Scientist: The target is a DUF86 domain-containing protein from Saccharopolyspora: MLIVAEEGTALDSIDVSAPLRAMVRYGEMALEITPADRADLDSEIDEAALAQCLIIMGDAGKALPASFREENEHIPWTDMIELRDRLRHRYWETTAGLLWREAQAIPRLLPQIRAILGSVESR

The starting minibinder is: MTKRERLLRELEELGYTEEDVKEFAAENPDFDFEAVPDLSWKELKIYAAMYKFYRLVQNEEDEEEDDEDQ

Co-folded model of the target and the binder:
Amino acid sequence: MLIVAEEGTALDSIDVSAPLRAMVRYGEMALEITPADRADLDSEIDEAALAQCLIIMGDAGKALPASFREENEHIPWTDMIELRDRLRHRYWETTAGLLWREAQAIPRLLPQIRAILGSVESR
Amino acid sequence: MTKRERLLRELEELGYTEEDVKEFAAENPDFDFEAVPDLSWKELKIYAAMYKFYRLVQNEEDEEEDDEDQ
Repeated sequence: MLIVAEEGTALDSIDVSAPLRAMVRYGEMALEITPADRADLDSEIDEAALAQCLIIMGDAGKALPASFREENEHIPWTDMIELRDRLRHRYWETTAGLLWREAQAIPRLLPQIRAILGSVESR
Repeated sequence: MTKRERLLRELEELGYTEEDVKEFAAENPDFDFEAVPDLSWKELKIYAAMYKFYRLVQNEEDEEEDDEDQ
């Protein structure tokens, strides 16, 4: 039973686990889509899928309370959200190279996001 | 060729028509990739491509931004 009181209770009501799970799921999907060599990202369908994964990760970051992001500043939330804005609103300006480059951050980010999710879910 | 035209061509090579793509978007204007359990990599690719095609068409009709996100 939750008692509504302060921002801590509001964080519980917002359910930060769901956005974090989305980041993990779609980060993992992005890794599966992204080839080791930039030149092998040569399909518009694969580009669209990778872009969509990155958008969902940024959407999830945007859904987190600002206080939660401030407590976890080792994650580059602003970069993720700005990428999401670019891909969502100006997809026609993206290139395979840009998407491939942005995806290179995911192998380092995923373990950190999994650790945050594990901490939240152990409460 | 534009990104929209290339994307449609690739979808057509997999057996989808332009009408199939438009019907997907009309039935799923805010497709929730999170609400589809067991979404496979293949399904993600196709749905993302259809949604991006729809978004490219919408942009060409001079919409400045998605609704109130700004």

All structures and binding effects discussed here are computed predictions, not measurements.

What does Ala25Val do for the binder in the first round?

Colleague: It is predicted to be helpful, and the variant becomes the working design. Neither alanine nor valine at this helix 2 position keeps in touch with the target, so the contacts don't explain the gain.

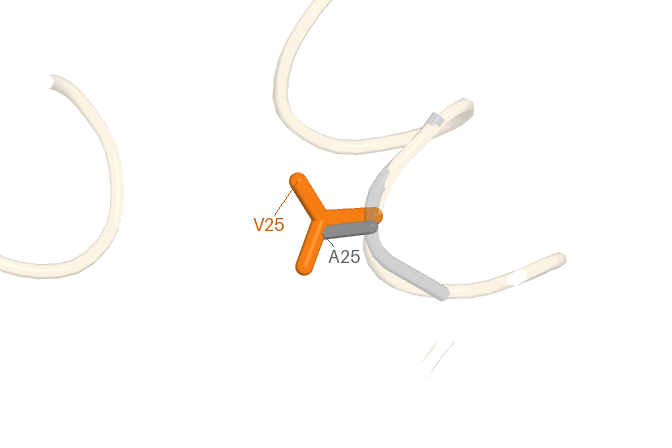
Ala25Val, with the old side chain gray and the new orange; target residues, blue in close-ups, are too distant to appear. Here and below, any dashes link polar atoms that lie close in one sampled model; the text follows the consensus of the predictions, so the two can differ.

Scientist: What about adding Leu7Met, Phe33Leu and Leu44Tyr?

Colleague: That variant is predicted to bind far worse and is dropped. The binder shifts. In helix 1, residue 7 trades target Ile45 for Tyr91 and Trp92, while loop residue 33 moves from target Gln52 and Ile56 to Tyr26 and Met29. In helix 3, Leu44 touches target Tyr26, Met29, Ala49 and Gln52, but tyrosine retains only Met29. No single replacement can be blamed.

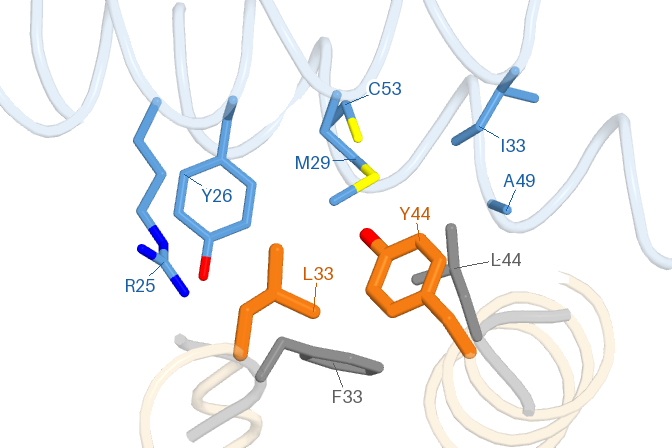
Leu44Tyr and Phe33Leu near target Tyr26, Met29 and Ala49, with the old binder overlaid on the new pose.

Scientist: And Leu7Arg, Phe33Ala and Asn59Arg?

Colleague: Together they are predicted to destabilize the complex greatly, so the working design stands. The variant cannot be placed reliably, leaving its contacts unknown. Originally, Leu7 meets target Glu44 and Ile45, Phe33 meets target Gln52 and Ile56, and Asn59 in helix 3 meets target Trp92. Adding charges and removing a ring may spoil that packing.

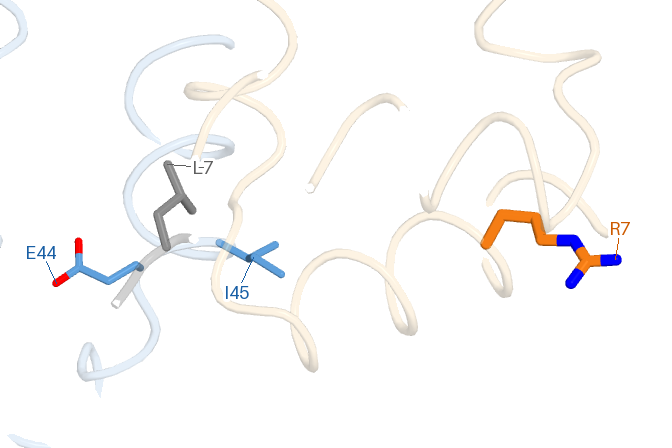
Leu7Arg overlaid on the earlier pose, beside target Glu44 and Ile45.

Scientist: How do Ala48Arg and Lys52Ile fare in helix 3?

Colleague: They are predicted to be very harmful and are discarded. Binder Ala48 fits against target Ala48 and Gln52, whereas arginine reaches target Met29 and hydrogen-bonds to Tyr26 in a shifted pose. Isoleucine keeps Lys52's packing on target Ala48 and Tyr91 but loses its salt bridge to target Glu44. Crowding, the lost charge pair or both could be responsible.

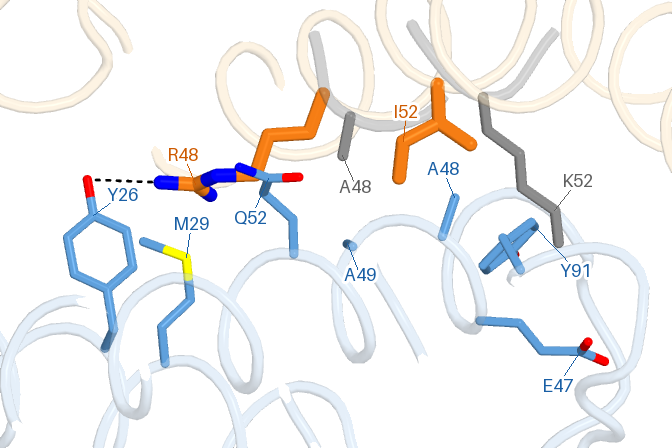
Ala48Arg and Lys52Ile with target Tyr26, Met29, Ala48, Gln52 and Tyr91.

Scientist: What comes of Leu7Asn, Glu34Arg and Leu44Ala?

Colleague: Predicted binding is far worse, and none is kept. No trustworthy arrangement emerges to show new contacts. Loop residue Glu34 starts against target Ile56 and near Asp59, where arginine might seem attractive. Any benefit may be outweighed by removing the leucines that cover target Ile45 and the patch around Met29.

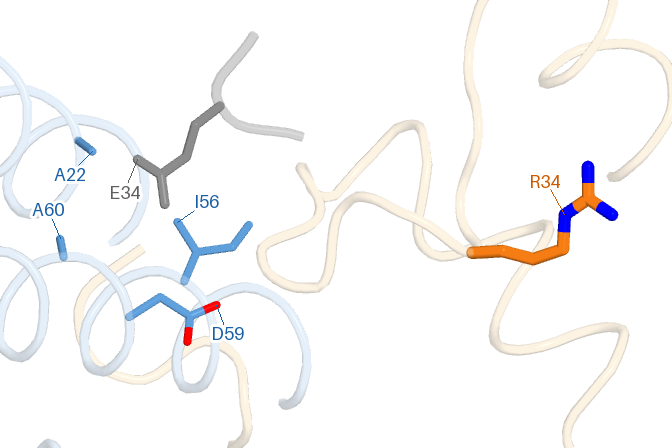
Glu34Arg overlaid on the earlier pose, near target Ile56 and Asp59.

Scientist: What about Arg55Val with Asn59His in helix 3?

Colleague: The pair is predicted to stabilize the complex and joins the working design. Residue 55 gives up a hydrogen bond to the backbone of target Arg88 and lies against Trp92, which binder residue 59 touches before and after. Binder Lys3 also gains contact with target Tyr91, and binder Lys52 hydrogen-bonds to target Gln52. Better coverage of the broad tryptophan ring plausibly helps, though neither replacement is tested alone.

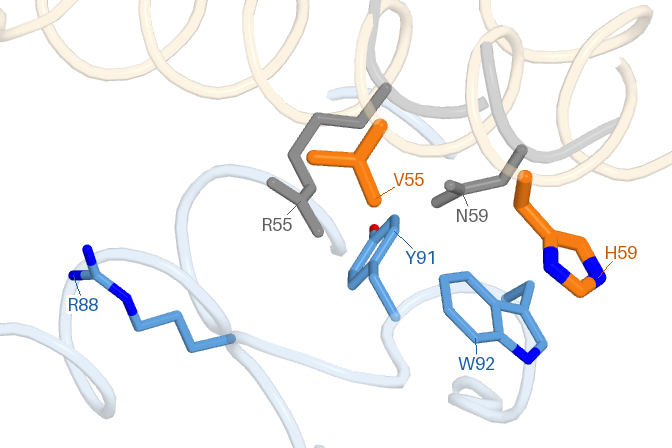
Arg55Val and Asn59His with target Arg88, Tyr91 and Trp92.

Scientist: How does the round with Lys22Arg, Val36Ala and Trp41Lys go?

Colleague: This variant is predicted to bind better, so all three carry forward. In helix 3, Lys41 preserves tryptophan's packing on target Met29 and Ile33 and adds a salt bridge to Glu32. Its hydrocarbon stem and charged tip suit that mixed surface, but needn't explain the gain. Loop residue 36 also switches its backbone hydrogen bond from target Arg25 to Tyr26, and binder Leu14 reaches target Ile45. Residue 22, in helix 2, stays off the interface.

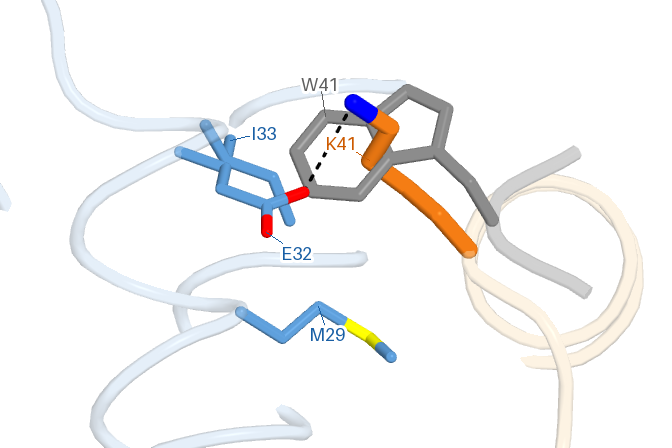
Trp41Lys beside target Met29, Glu32 and Ile33.

Scientist: Do Asp30Glu and Asp69Asn matter?

Colleague: They are predicted to be harmless, and the working design is unchanged. Neither loop position 30 nor helix 3 position 69 has a lasting target contact, before or after. Binder Leu14 slips off target Ile45 without apparent cost.

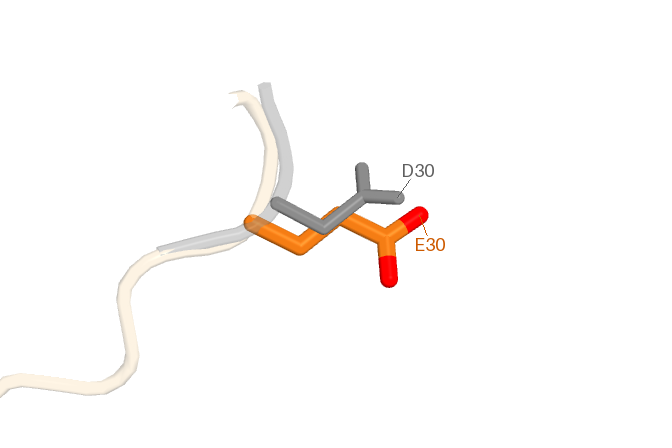
Asp30Glu, with no target residue near enough to draw.

Scientist: Suppose Lys41Trp restores the tryptophan, alongside Leu44Met?

Colleague: Predicted binding is about the same, so neither is adopted. Tryptophan loses the salt bridge but rests on target Glu28, Met29 and Glu32. Methionine keeps leucine's contacts and adds target Cys53. The salt bridge seems dispensable, unless methionine compensates.

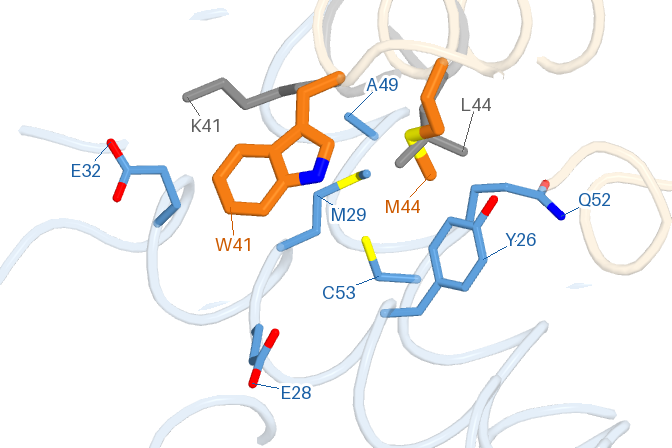
Leu44Met and Lys41Trp with target Tyr26, Glu28, Met29, Glu32 and Cys53.

Scientist: And Ala48Gln alone?

Colleague: It is predicted to be harmful, so alanine stays. Glutamine still touches target Ala48 and Gln52, adding Ala49 and a hydrogen bond to the Ile45 backbone. However, binder Leu44 loses target Gln52, and binder Leu14 loses target Ile45. Together with the arginine variant, this suggests a tight spot where a new hydrogen bond cannot repay extra bulk.

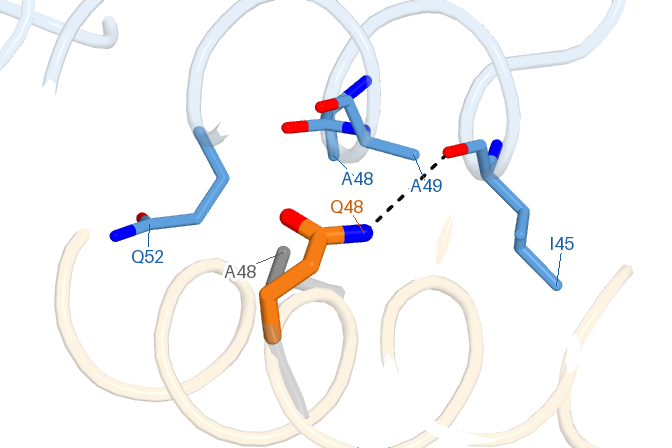
Ala48Gln among target Ile45, Ala48, Ala49 and Gln52.

Scientist: What does Phe33Arg do?

Colleague: It is predicted to be neutral, and phenylalanine remains. Arginine leaves target Gln52 and Ile56 for Arg88, despite their shared positive charge. Binder Phe31 takes over on target Gln52, and binder Asp32 forms a salt bridge with target Arg88, so the loop may compensate by rearranging.

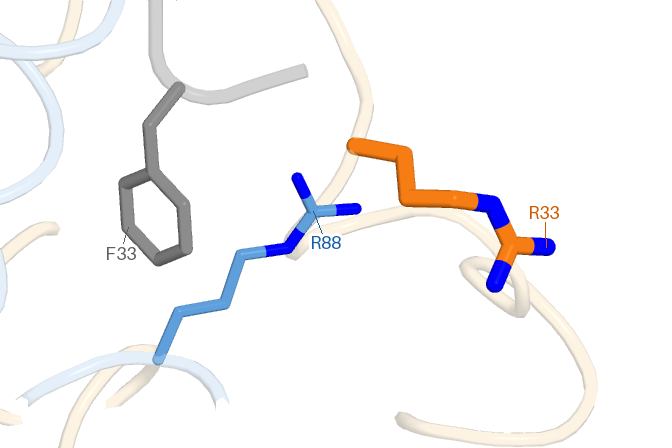
Phe33Arg near target Arg88, with the old binder overlaid on the new pose.

Scientist: How about Lys41Met?

Colleague: The variant is predicted to bind about equally well, and lysine is retained. Methionine lies against target Met29, Glu32 and Ile33 without lysine's salt bridge. This single replacement suggests that a long side chain can serve here without a charge.

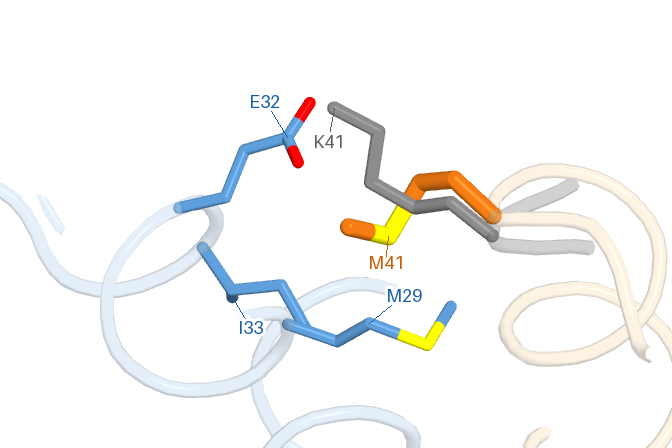
Lys41Met beside target Met29, Glu32 and Ile33.

Scientist: And Glu34Gln with Asp38Tyr, both in the loop?

Colleague: They are predicted neither to stabilize nor to destabilize the complex, and are left out. Glutamine stays against target Asp59 while removing a like-charge pairing, which hints that the repulsion is mild. Asp38 only grazes target Arg25 and Tyr26, and tyrosine merely brushes Arg25.

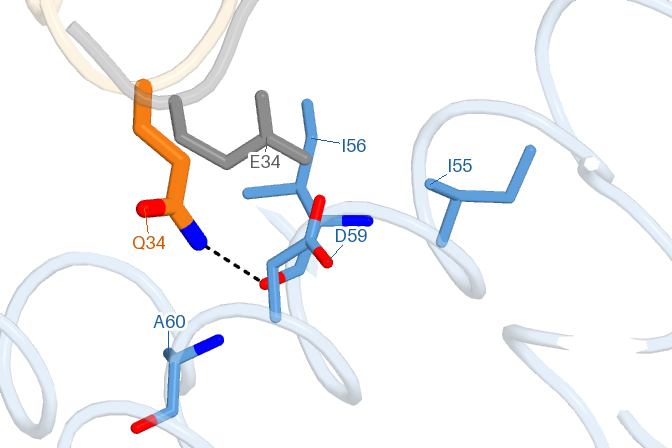
Glu34Gln with target Ile55, Ile56, Asp59 and Ala60.

Scientist: What happens with Glu10Trp and Leu39Phe?

Colleague: They are predicted to destabilize the complex severely and are rejected. Glu10, in helix 1, hydrogen-bonds to target Ser43 and the backbone of Glu44 and Ile45, whereas tryptophan hardly reaches Glu44. The binder moves, and its Lys3 loses salt bridges to target Glu44 and Glu47. Loop residue 39 keeps its backbone bonds to target Arg25 and Tyr26, so losing the carboxylate, a good hydrogen-bond acceptor, is the likelier cause.

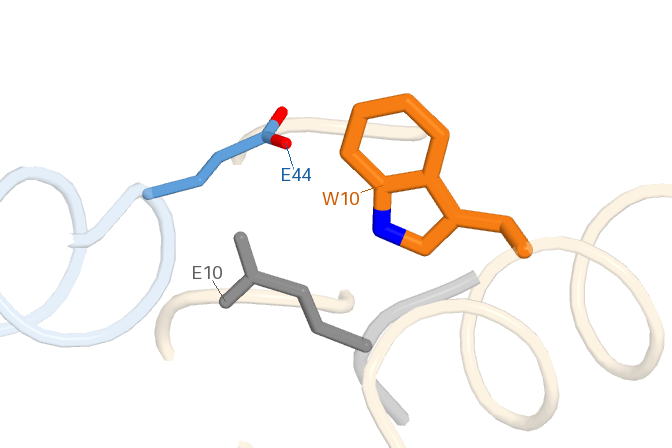
Glu10Trp near target Glu44, with the old binder overlaid on the new pose.

Scientist: What about Leu7Val and Pro37Thr?

Colleague: This variant is predicted to bind worse, so the working design holds. The shorter valine keeps target Glu44 but misses Ile45. In the loop, Pro37's backbone hydrogen-bonds to target Arg25 and Tyr26, while threonine only skims Tyr26. Leucine's reach and proline's rigidity may each matter.

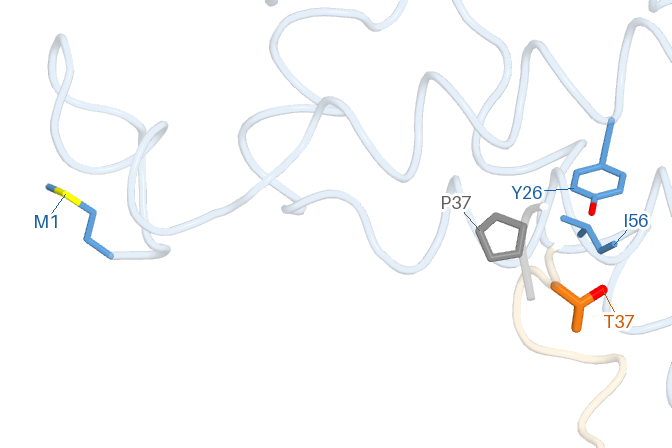
Pro37Thr with target Met1, Tyr26 and Ile56.

Scientist: And Val21Ala, Asp30Glu and Leu44Phe?

Colleague: The combination is predicted to be harmless but brings no gain, so it is set aside. Residue 21 in helix 2 and loop residue 30 remain off the interface. Phenylalanine keeps leucine's partners and adds target Cys53 and Ile56. Losses elsewhere, including binder Lys41's contact with target Met29, may offset that.

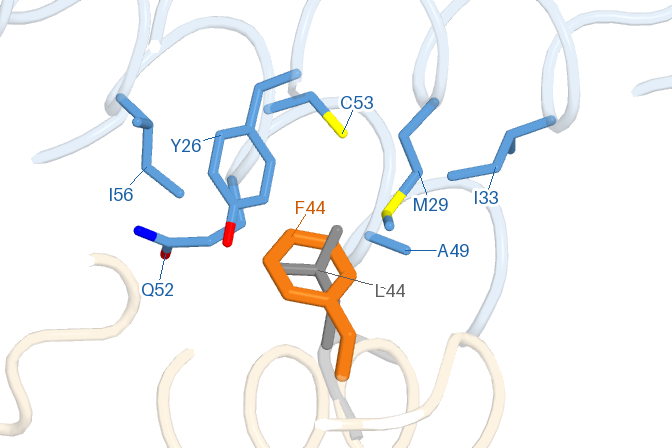
Leu44Phe among target Tyr26, Met29, Ala49, Gln52, Cys53 and Ile56.

Scientist: Which design is best overall?

Colleague: The one carrying Lys22Arg, Ala25Val, Val36Ala, Trp41Lys, Arg55Val and Asn59His. It is predicted to bind far better than the start, with a confidently modelled interface: MTKRERLLRELEELGYTEEDVREFVAENPDFDFEAAPDLSKKELKIYAAMYKFYVLVQHEEDEEEDDEDQ

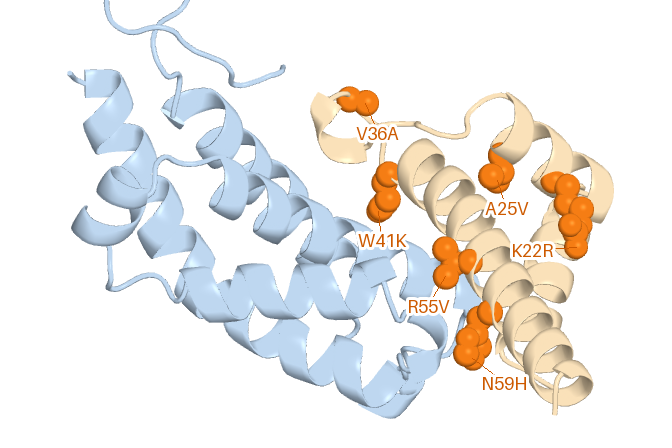
The final complex, with the target pale blue, the binder pale orange and side chains that differ from the start as orange spheres.

Scientist: So what does this target want from a binder?

Colleague: In helix 1, the predictions favor leucines at 7, 11 and 14 around target Ile45, glutamate at 10 bonding to target Ser43 and the adjoining backbone, and positive side chains at 3 and 6 facing target Glu44. In the loop, they favor a backbone that hydrogen-bonds to target Arg25 and Tyr26, with proline at 37.

In helix 3, they favor a hydrophobic residue at 44, where leucine, methionine and phenylalanine all appear acceptable, a small alanine at 48, and lysines at 45 and 52 for target Asp46 and Gln52. Binder Val55, Leu56 and His59 cover target Trp92. Position 41 accepts lysine, methionine or tryptophan.

The predictions argue against enlarging residue 48 and, less certainly because those replacements come in groups, against disturbing Leu7, Glu10 or Pro37, or putting alanine or tyrosine at 44.